The starting design is a nanobody against the sulfur carrier protein ThiS from Planctomycetaceae, and it sits across an acidic patch of the target's strands and loops. Every effect described here is computed from the interface of a predicted structure, and none is measured.

Target sequence: MAELNAQQSPGEIVVTINSQERSLPVEMNLTQLIELLKLEPRYLAIELNGQVISRKLHATTRLTEGDVLEVVTLVGGG

Starting nanobody: DVQLVESGGGLVQPGGSLRLSCAASESIADIKMLAWYRQGPGEQRELVAVIHSNGITRYADSVKGRFTISRDNAKNMVYLLMSNLRPEDTAVYYCNRTRRAPWGQGTQVTVSS

Structure prediction before any mutation:
Amino acid sequence: MAELNAQQSPGEIVVTINSQERSLPVEMNLTQLIELLKLEPRYLAIELNGQVISRKLHATTRLTEGDVLEVVTLVGGG
Amino acid sequence: DVQLVESGGGLVQPGGSLRLSCAASESIADIKMLAWYRQGPGEQRELVAVIHSNGITRYADSVKGRFTISRDNAKNMVYLLMSNLRPEDTAVYYCNRTRRAPWGQGTQVTVSS
């Protein structure tokens, strides 16, 4: 009982995406985040906590409470 | 269970500078994200600056180049150095670890000629 008292929602984390806070499910990876945001993985770049994460690593890169992300869409010529 | 207390607000002329402090009741070393927020008159609370435990910072567009967030884990302090202040920076400023943690009383910053 005491471990949940006055604590955050146990099923969610809070991260910052493009300088805005967002609540996400625990254990979400970057592939799932891209799907949630309805973005095309071939046309974006993701920086996690200052580090660019290549597309091949999206499915194995999990988000945790307090992560800071920049998501940039690569829309050259449409 | 971590208490965060804001201080350092005050009345300042446009173009002036002010440093806000945020004192934590416990260690902040394991807290990945700490942030400053503000709420102006009649406005919603907005994120101003964030600092990650690895030192990465991010800023709202309205304050980029003028504000600097920092943290001192040894002293359990978070700071916001505000420079070139404008009347639009008038707000109550809050320090918090996420938007879902309880809010403190904040510290009032008023920029007026």
């Amino acid at each position: 009982m005491a471990e949940l008292n006055a604590q955050q929602s146990p099923g969610e984390i809070v991260v910052t995406i493009n300088s805005q806070e967002r609540s996400l499910p625990v254990e979400m990876n970057l592939t799932q985040l891209i799907e949630l945001l309805k973005l095309e993985p071939r046309y974006l770049a993701i920086e996690l906590n200052g580090q660019v994460i290549s597309r091949k690593l999206h499915a194995t890169t999990r988000l945790t409470e307090g992560d800071v992300l920049e998501v940039v869409t690569l829309v050259g010529g449409g | 269970d971590v208490q965060l207390v804001e201080s350092g607000g005050g009345l300042v002329q446009p173009g002036g500078s002010l440093r806000l402090s945020c004192a934590a009741s416990e260690s902040i070393a394991d807290i990945k994200m700490l942030a400053w927020y503000r709420q102006g008159p009649g406005e919603q609370r907005e994120l101003v600056a964030v600092i990650h435990s690895n030192g990465i910072t991010r800023y709202a567009d309205s304050v980029k180049g003028r504000f600097t967030i920092s943290r001192d884990n040894a002293k359990n302090m978070v700071y916001l150095l505000m420079s070139n202040l404008r009347p639009e920076d008038t707000a109550v400023y809050y320090c918090n670890r996420t938007r879902r943690a309880p809010w403190g009383q904040g510290t009032q910053v008023t920029v007026s000629s």

Numbering runs sequentially along each chain. In CDR1, Lys32 and Met33 meet the target's loop from Thr64 to Asp67. In CDR2, His52, Asn54 and Ile56 gather around the target's Asn49, Gly50 and Val68, while Arg58 pairs with its Glu47 and Glu70. Framework Tyr37 hydrogen-bonds to the target's Glu21, and Arg99 and Arg100 of CDR3 reach its Glu12, Val14, Glu21, Ser23 and Glu65. Each mutant is made from the working design, the best so far, and compared with it.

What does Thr98→Val do in CDR3, where the threonine only grazes the target's Val14, Glu21 and Glu65? The mutant ranks worse, and the prediction cannot place it reliably on the target. Valine has nearly the same shape but a methyl in place of the hydroxyl, so that polar group may matter beside the glutamates.

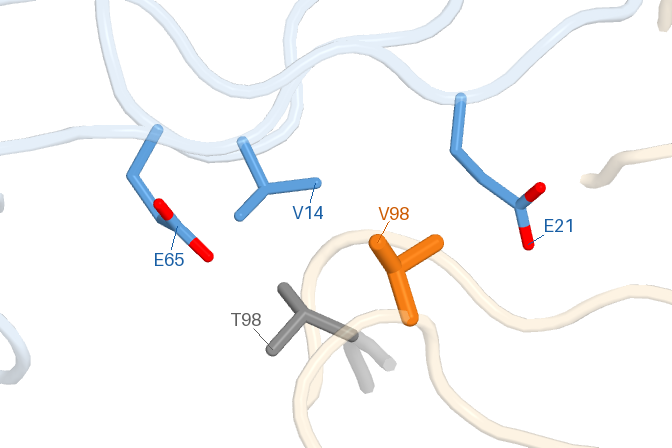
Thr98→Val near the target's Val14, Glu21 and Glu65, with the old side chain gray, the new one orange and target residues blue. The close-ups each come from a single predicted structure, whose polar contacts are dashed; some don't hold up in repeat predictions, and the text doesn't count them.

How does Thr98→Lys fare, putting a positive charge in place of the same light contacts? Predicted affinity falls, and the binding mode becomes uncertain. Lysine would seem to suit the target's nearby glutamates, but its long side chain may not fit where the compact threonine does.

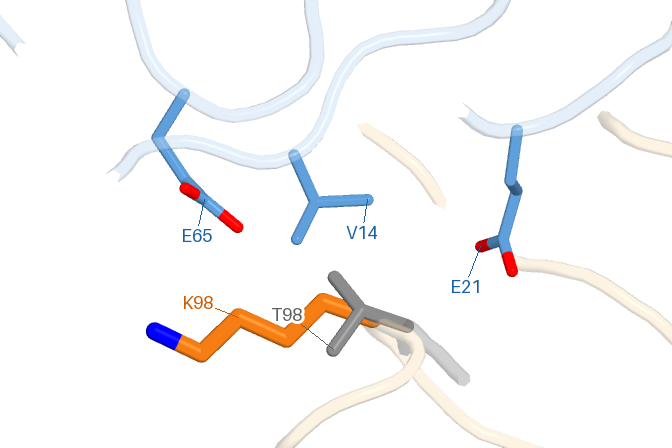
Thr98→Lys with the target's Val14, Glu21 and Glu65.

What happens with Arg58→His + Thr98→Arg, which replaces both that threonine and the CDR2 arginine that forms salt bridges with the target's Glu47 and Glu70? The predicted effect is strongly negative, with no dependable pose to inspect. Histidine is shorter than arginine and mostly uncharged, so lost salt bridges are a plausible cause, though either change could contribute.

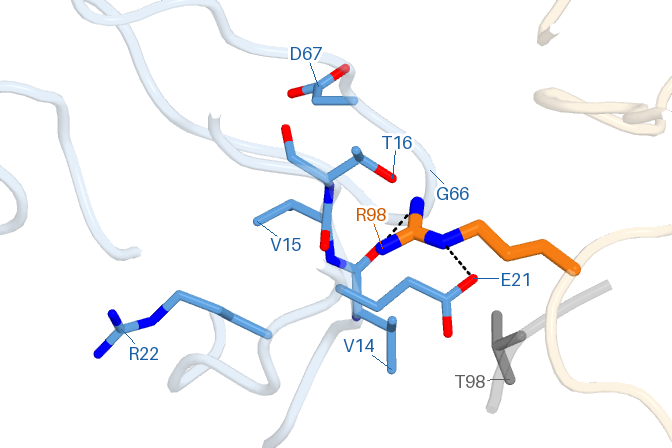
Thr98→Arg near the target's Val14, Thr16, Glu21 and Asp67.

Arg100 in CDR3 hydrogen-bonds to the backbone of the target's Glu12, rests on Val14 and forms a salt bridge with Glu65, so what comes of Arg100→Tyr? The mutant ranks about level, and the working design stays. The tyrosine lies against the target's Gln8 and Val14 and hydrogen-bonds to Ser23, which may offset what is lost.

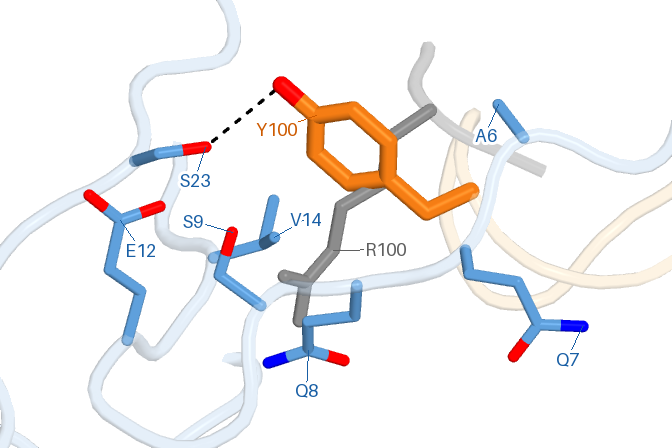
Arg100→Tyr with the target's Gln8, Glu12, Val14 and Ser23.

What about Arg100→Leu, which puts a purely hydrocarbon side chain in place of those same contacts? Predicted affinity is essentially unchanged. Leucine keeps only the contact with the target's Val14, suggesting that the arginine's polar bonds add little here, perhaps because water competes for them.

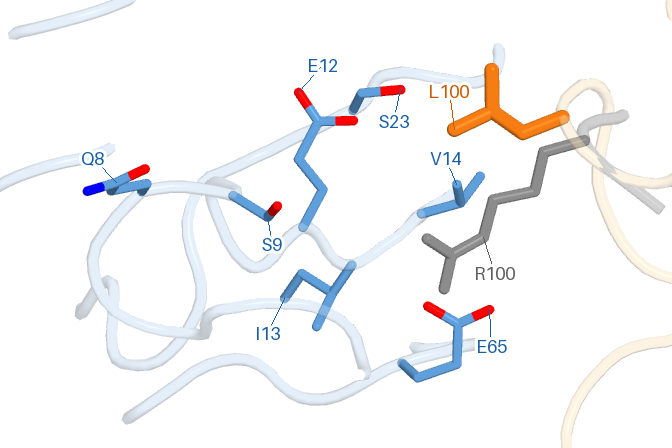
Arg100→Leu beside the target's Glu12, Val14 and Glu65.

In CDR2, His52 hydrogen-bonds to the target's Asn49 and presses against both Asn49 and Val68. Where does His52→Ser leave the design? It comes out behind in the prediction, and its placement is unsure. Serine can still make hydrogen bonds, but it is probably too small to fill the space the ring occupies.

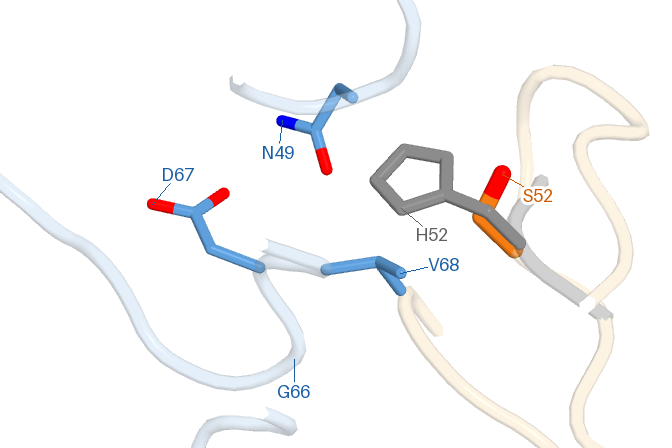
His52→Ser, overlaid on the working design's pose, near the target's Asn49 and Val68.

What follows from Arg100→Pro, a rigid ring in place of the arginine that reaches the target's Glu12, Val14 and Glu65? The predicted effect is neutral. Proline makes no lasting contact with the target, so this design appears to depend little on position 100.

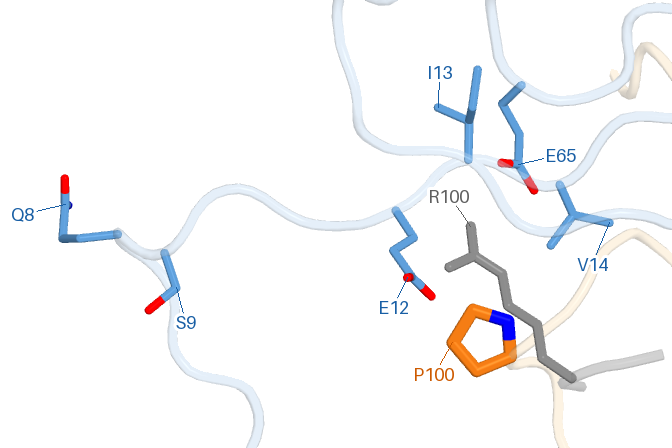
Arg100→Pro near the target's Glu12, Val14 and Glu65.

Met33 in CDR1 lies against the target's Gly66, and Arg58 pairs with its Glu47 and Glu70. How does Met33→Tyr + Arg58→Ile compare? This mutant ranks far worse and has no trustworthy docked position. Isoleucine cannot form salt bridges, and the tyrosine ring might crowd the target's loop, but the two effects cannot be separated.

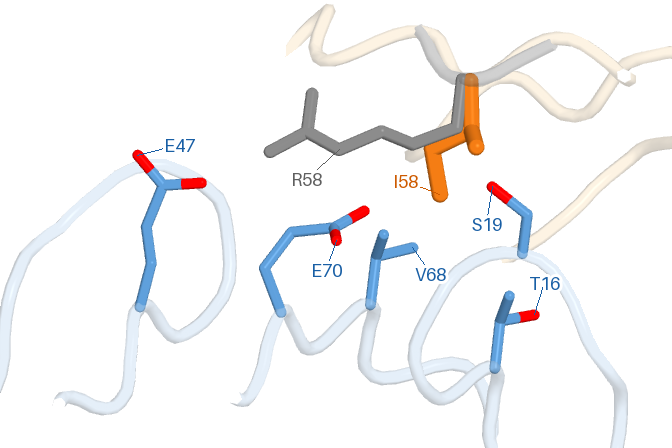
Arg58→Ile, overlaid on the working design's pose, with the target's Glu47, Val68 and Glu70.

Back at the threonine that brushes the target's Val14, Glu21 and Glu65, what does Thr98→Ile bring? It is expected to reduce affinity, and the modelled complex is unreliable. Valine, lysine and isoleucine have each fallen behind, which suggests that this position favors a small side chain with a hydroxyl.

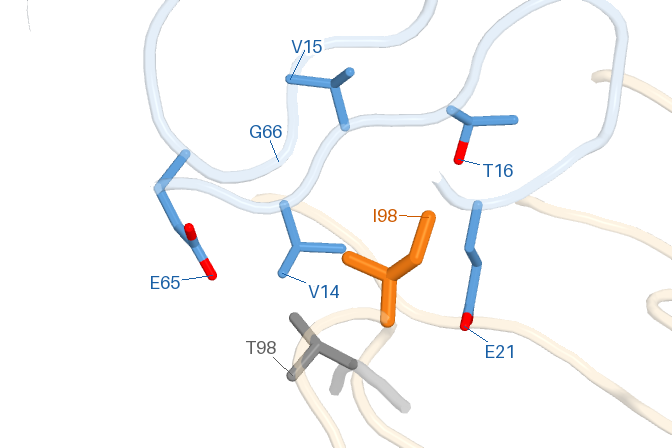
Thr98→Ile with the target's Val14, Thr16, Glu21 and Glu65.

What is the effect of Arg58→Leu alone, at the residue that bridges to the target's Glu47 and Glu70? Predicted affinity falls sharply, and the nanobody's position is left in doubt. This single change shows how much rests on Arg58. A hydrocarbon side chain probably leaves the two carboxylates without a partner, an explanation that also fits the histidine and isoleucine mutants.

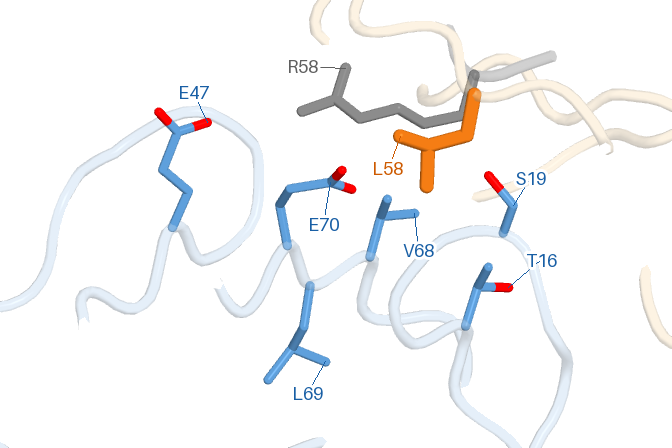
Arg58→Leu near the target's Glu47, Val68 and Glu70.

And Arg58→Leu + Arg100→Lys, which also swaps the arginine at the target's Glu12, Val14 and Glu65 for another positive residue? The pair comes out far behind in the prediction, again without a credible pose. Arg58→Leu is enough to account for that, so little can be learned about the lysine.

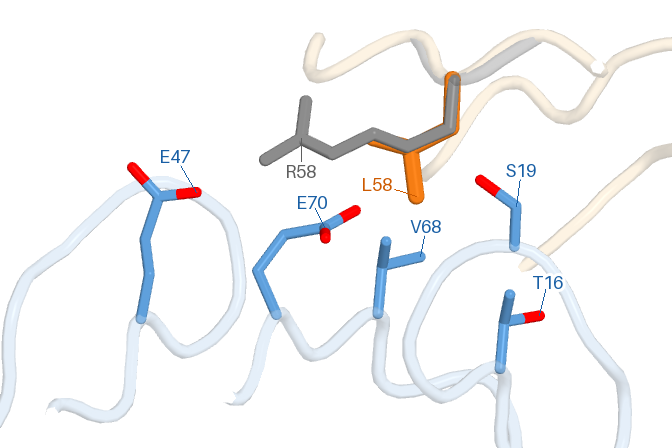
Arg58→Leu, overlaid on the working design's pose, beside the target's Glu47 and Glu70.

Lys32 in CDR1 hydrogen-bonds to the target's Thr64 and the backbone of Glu65, lies on Gly66 and forms a salt bridge with Asp67. What results from Lys32→His + Arg100→Leu, which also replaces the CDR3 arginine over the target's Val14? The predicted effect is negative, and no binding mode emerges clearly. Since Arg100→Leu alone is neutral, the likely cause is the histidine, which lacks the reach and steady charge that lysine offers this loop.

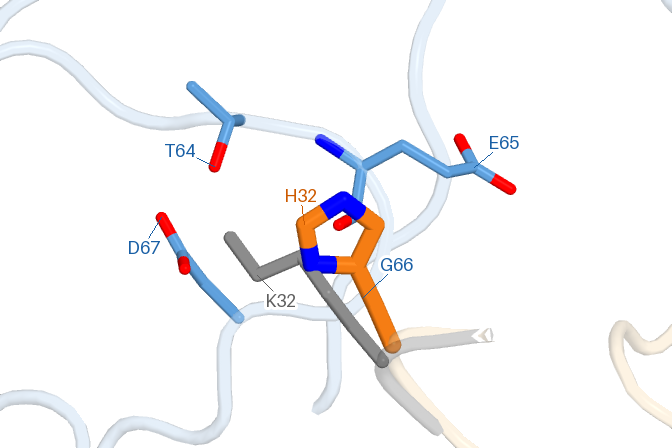
Lys32→His, overlaid on the working design's pose, with the target's Thr64, Glu65, Gly66 and Asp67.

Ile56 in CDR2 rests on the target's Gly50, while Thr98 skims its Val14, Glu21 and Glu65. How does Ile56→Ser + Thr98→Val turn out? The mutant is expected to reduce affinity greatly, and its docking is uncertain. The setback is larger than with Thr98→Val alone, so the serine probably adds a cost by leaving less surface against the target.

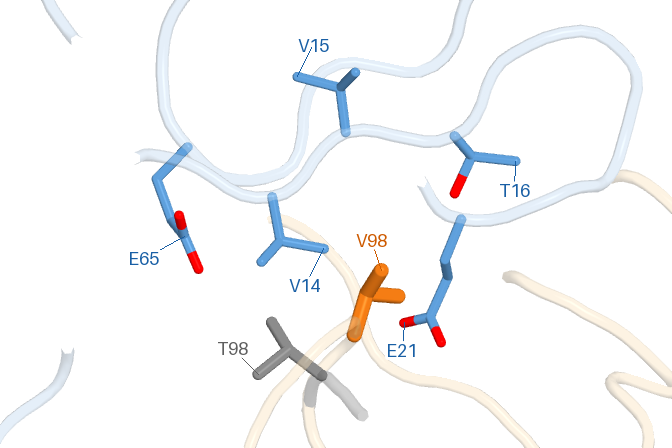
Thr98→Val, overlaid on the working design's pose, near the target's Val14, Glu21 and Glu65.

What does Met33→Arg + Ala101→Ser do, given that the methionine touches the target's Gly66 and the CDR3 alanine has no regular contact? Predicted affinity rises, and this mutant becomes the working design. Arg33 keeps the contact with the target's Gly66, hydrogen-bonds to Thr16, and lies along Glu21, with which it forms a salt bridge. Ser101 makes no stable contact. A long, positive side chain reaching an acidic partner is a plausible source of the gain, although neither change is tested alone.

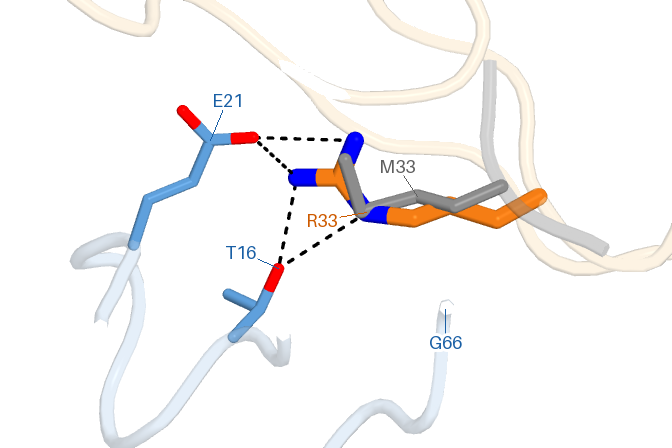
Met33→Arg with the target's Thr16, Glu21 and Gly66.

Tyr59 in CDR2 hydrogen-bonds through its backbone to the target's Ser19, so what happens with Tyr59→Leu? The ranking hardly moves, and the change is not kept. Leucine only skims the target's Ser19, and Arg33 no longer lies against Glu21. Neither difference seems to count for much, and the tyrosine ring appears to contribute little.

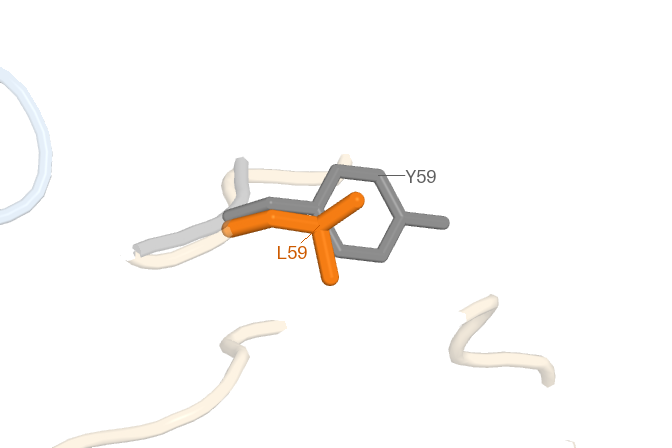
Tyr59→Leu in close-up, with no target residue near enough to be drawn.

How does Ile56→Tyr compare, at the CDR2 position whose only contact is the target's Gly50? It comes out ahead in the prediction and is carried forward. Tyr56 spreads over the target's Asn49, Gly50 and Val68 and hydrogen-bonds to Glu47. Nearby, the nanobody's Val50 gains contact with the target's Val68 while His52 loses it. Glycine leaves room for a flat ring, and the hydroxyl suits a carboxylate, so the tyrosine probably helps in both ways. That also fits the apparent cost of a small serine here.

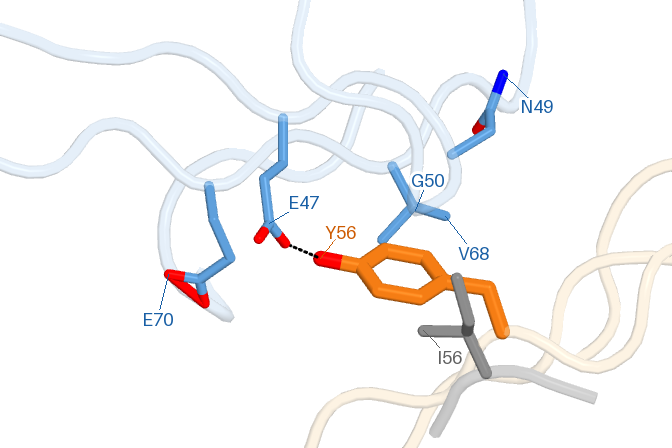
Ile56→Tyr with the target's Glu47, Asn49, Gly50 and Val68.

In this working design, Arg100 still engages the target's Glu12, Val14 and Glu65. What does Arg100→His do? The mutant ranks worse and is set aside. Histidine touches the target's Gln8 and Val14 but loses the arginine's polar bonds, and a hydrogen bond that Thr98 now makes to the target's Glu65 disappears too. Tyrosine, leucine and proline were tolerated in the starting design, so the lost charge is not a sufficient explanation. The disturbance to Thr98 or the altered background may matter, but the contacts do not settle it.

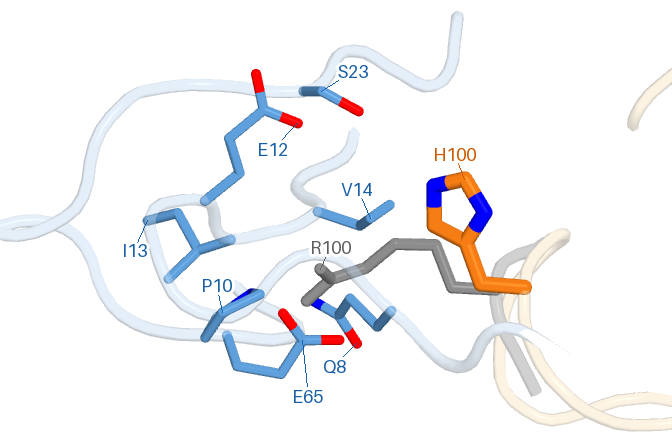
Arg100→His near the target's Gln8, Glu12, Val14 and Glu65.

His52 now simply leans on the target's Asn49, so what comes of His52→Met? The change is expected to enhance affinity and joins the working design. Met52 lies against the target's Val68, and Tyr56 settles onto its Glu47, while Lys32 loses contact with its Gly66. A flexible, nonpolar side chain probably suits the valine better than a polar ring does, while supplying the bulk that serine lacked.

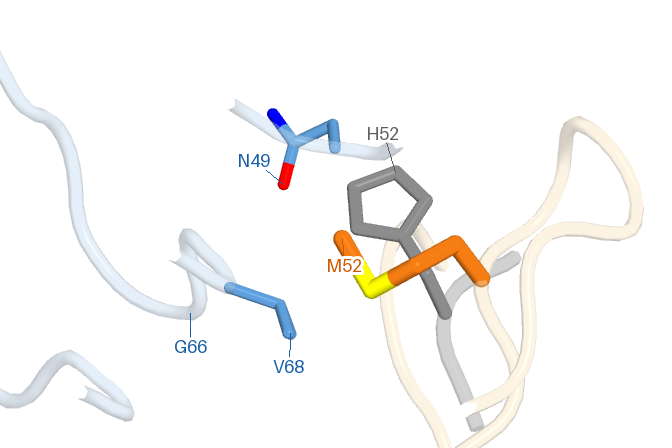
His52→Met with the target's Asn49, Gly66 and Val68.

The best design overall carries Met33→Arg + His52→Met + Ile56→Tyr + Ala101→Ser. It ranks far better than the start, and its interface is predicted with confidence.

Final nanobody: DVQLVESGGGLVQPGGSLRLSCAASESIADIKRLAWYRQGPGEQRELVAVIMSNGYTRYADSVKGRFTISRDNAKNMVYLLMSNLRPEDTAVYYCNRTRRSPWGQGTQVTVSS

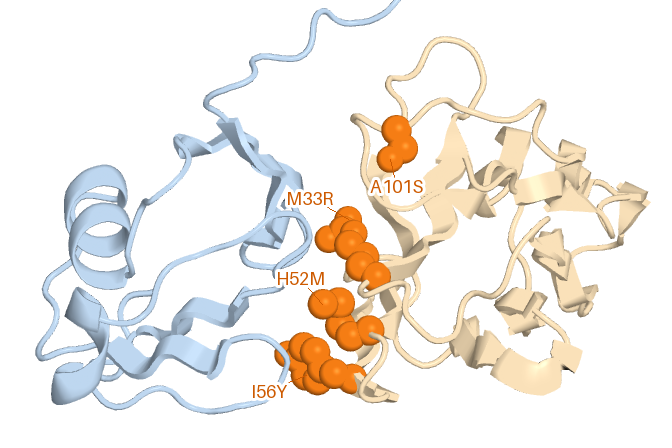
The final complex, with the target pale blue, the nanobody pale orange and side chains that differ from the start as orange spheres.

On this target, the predictions favor long, positive side chains placed at particular acidic residues. Arg58, paired with the target's Glu70 in the final design, has the strongest support, followed by Lys32 at its Asp67. Arg33 at the target's Glu21 fits the pattern, though it arrived together with Ser101. The nanobody's Tyr37, Asn54 and Arg99 keep their hydrogen bonds but were never varied.

Around the target's Val68, the predictions favor substantial packing, with a flexible nonpolar residue such as Met52 and an aromatic Tyr56 that covers the target's Gly50 and offers a hydroxyl to its Glu47. Position 98 does best as a small, polar threonine, which ends up on the target's Val14 and hydrogen-bonded to its Glu65. Position 59 accepts leucine, and position 100 accepts varied side chains in the starting design, though nothing tried there beats arginine and histidine later ranks worse.

The predictions argue against removing the charge at positions 58 and 32, shrinking positions 52 or 56 to serine, and putting a nonpolar or long side chain at position 98, even a positive one with the target's glutamates close by.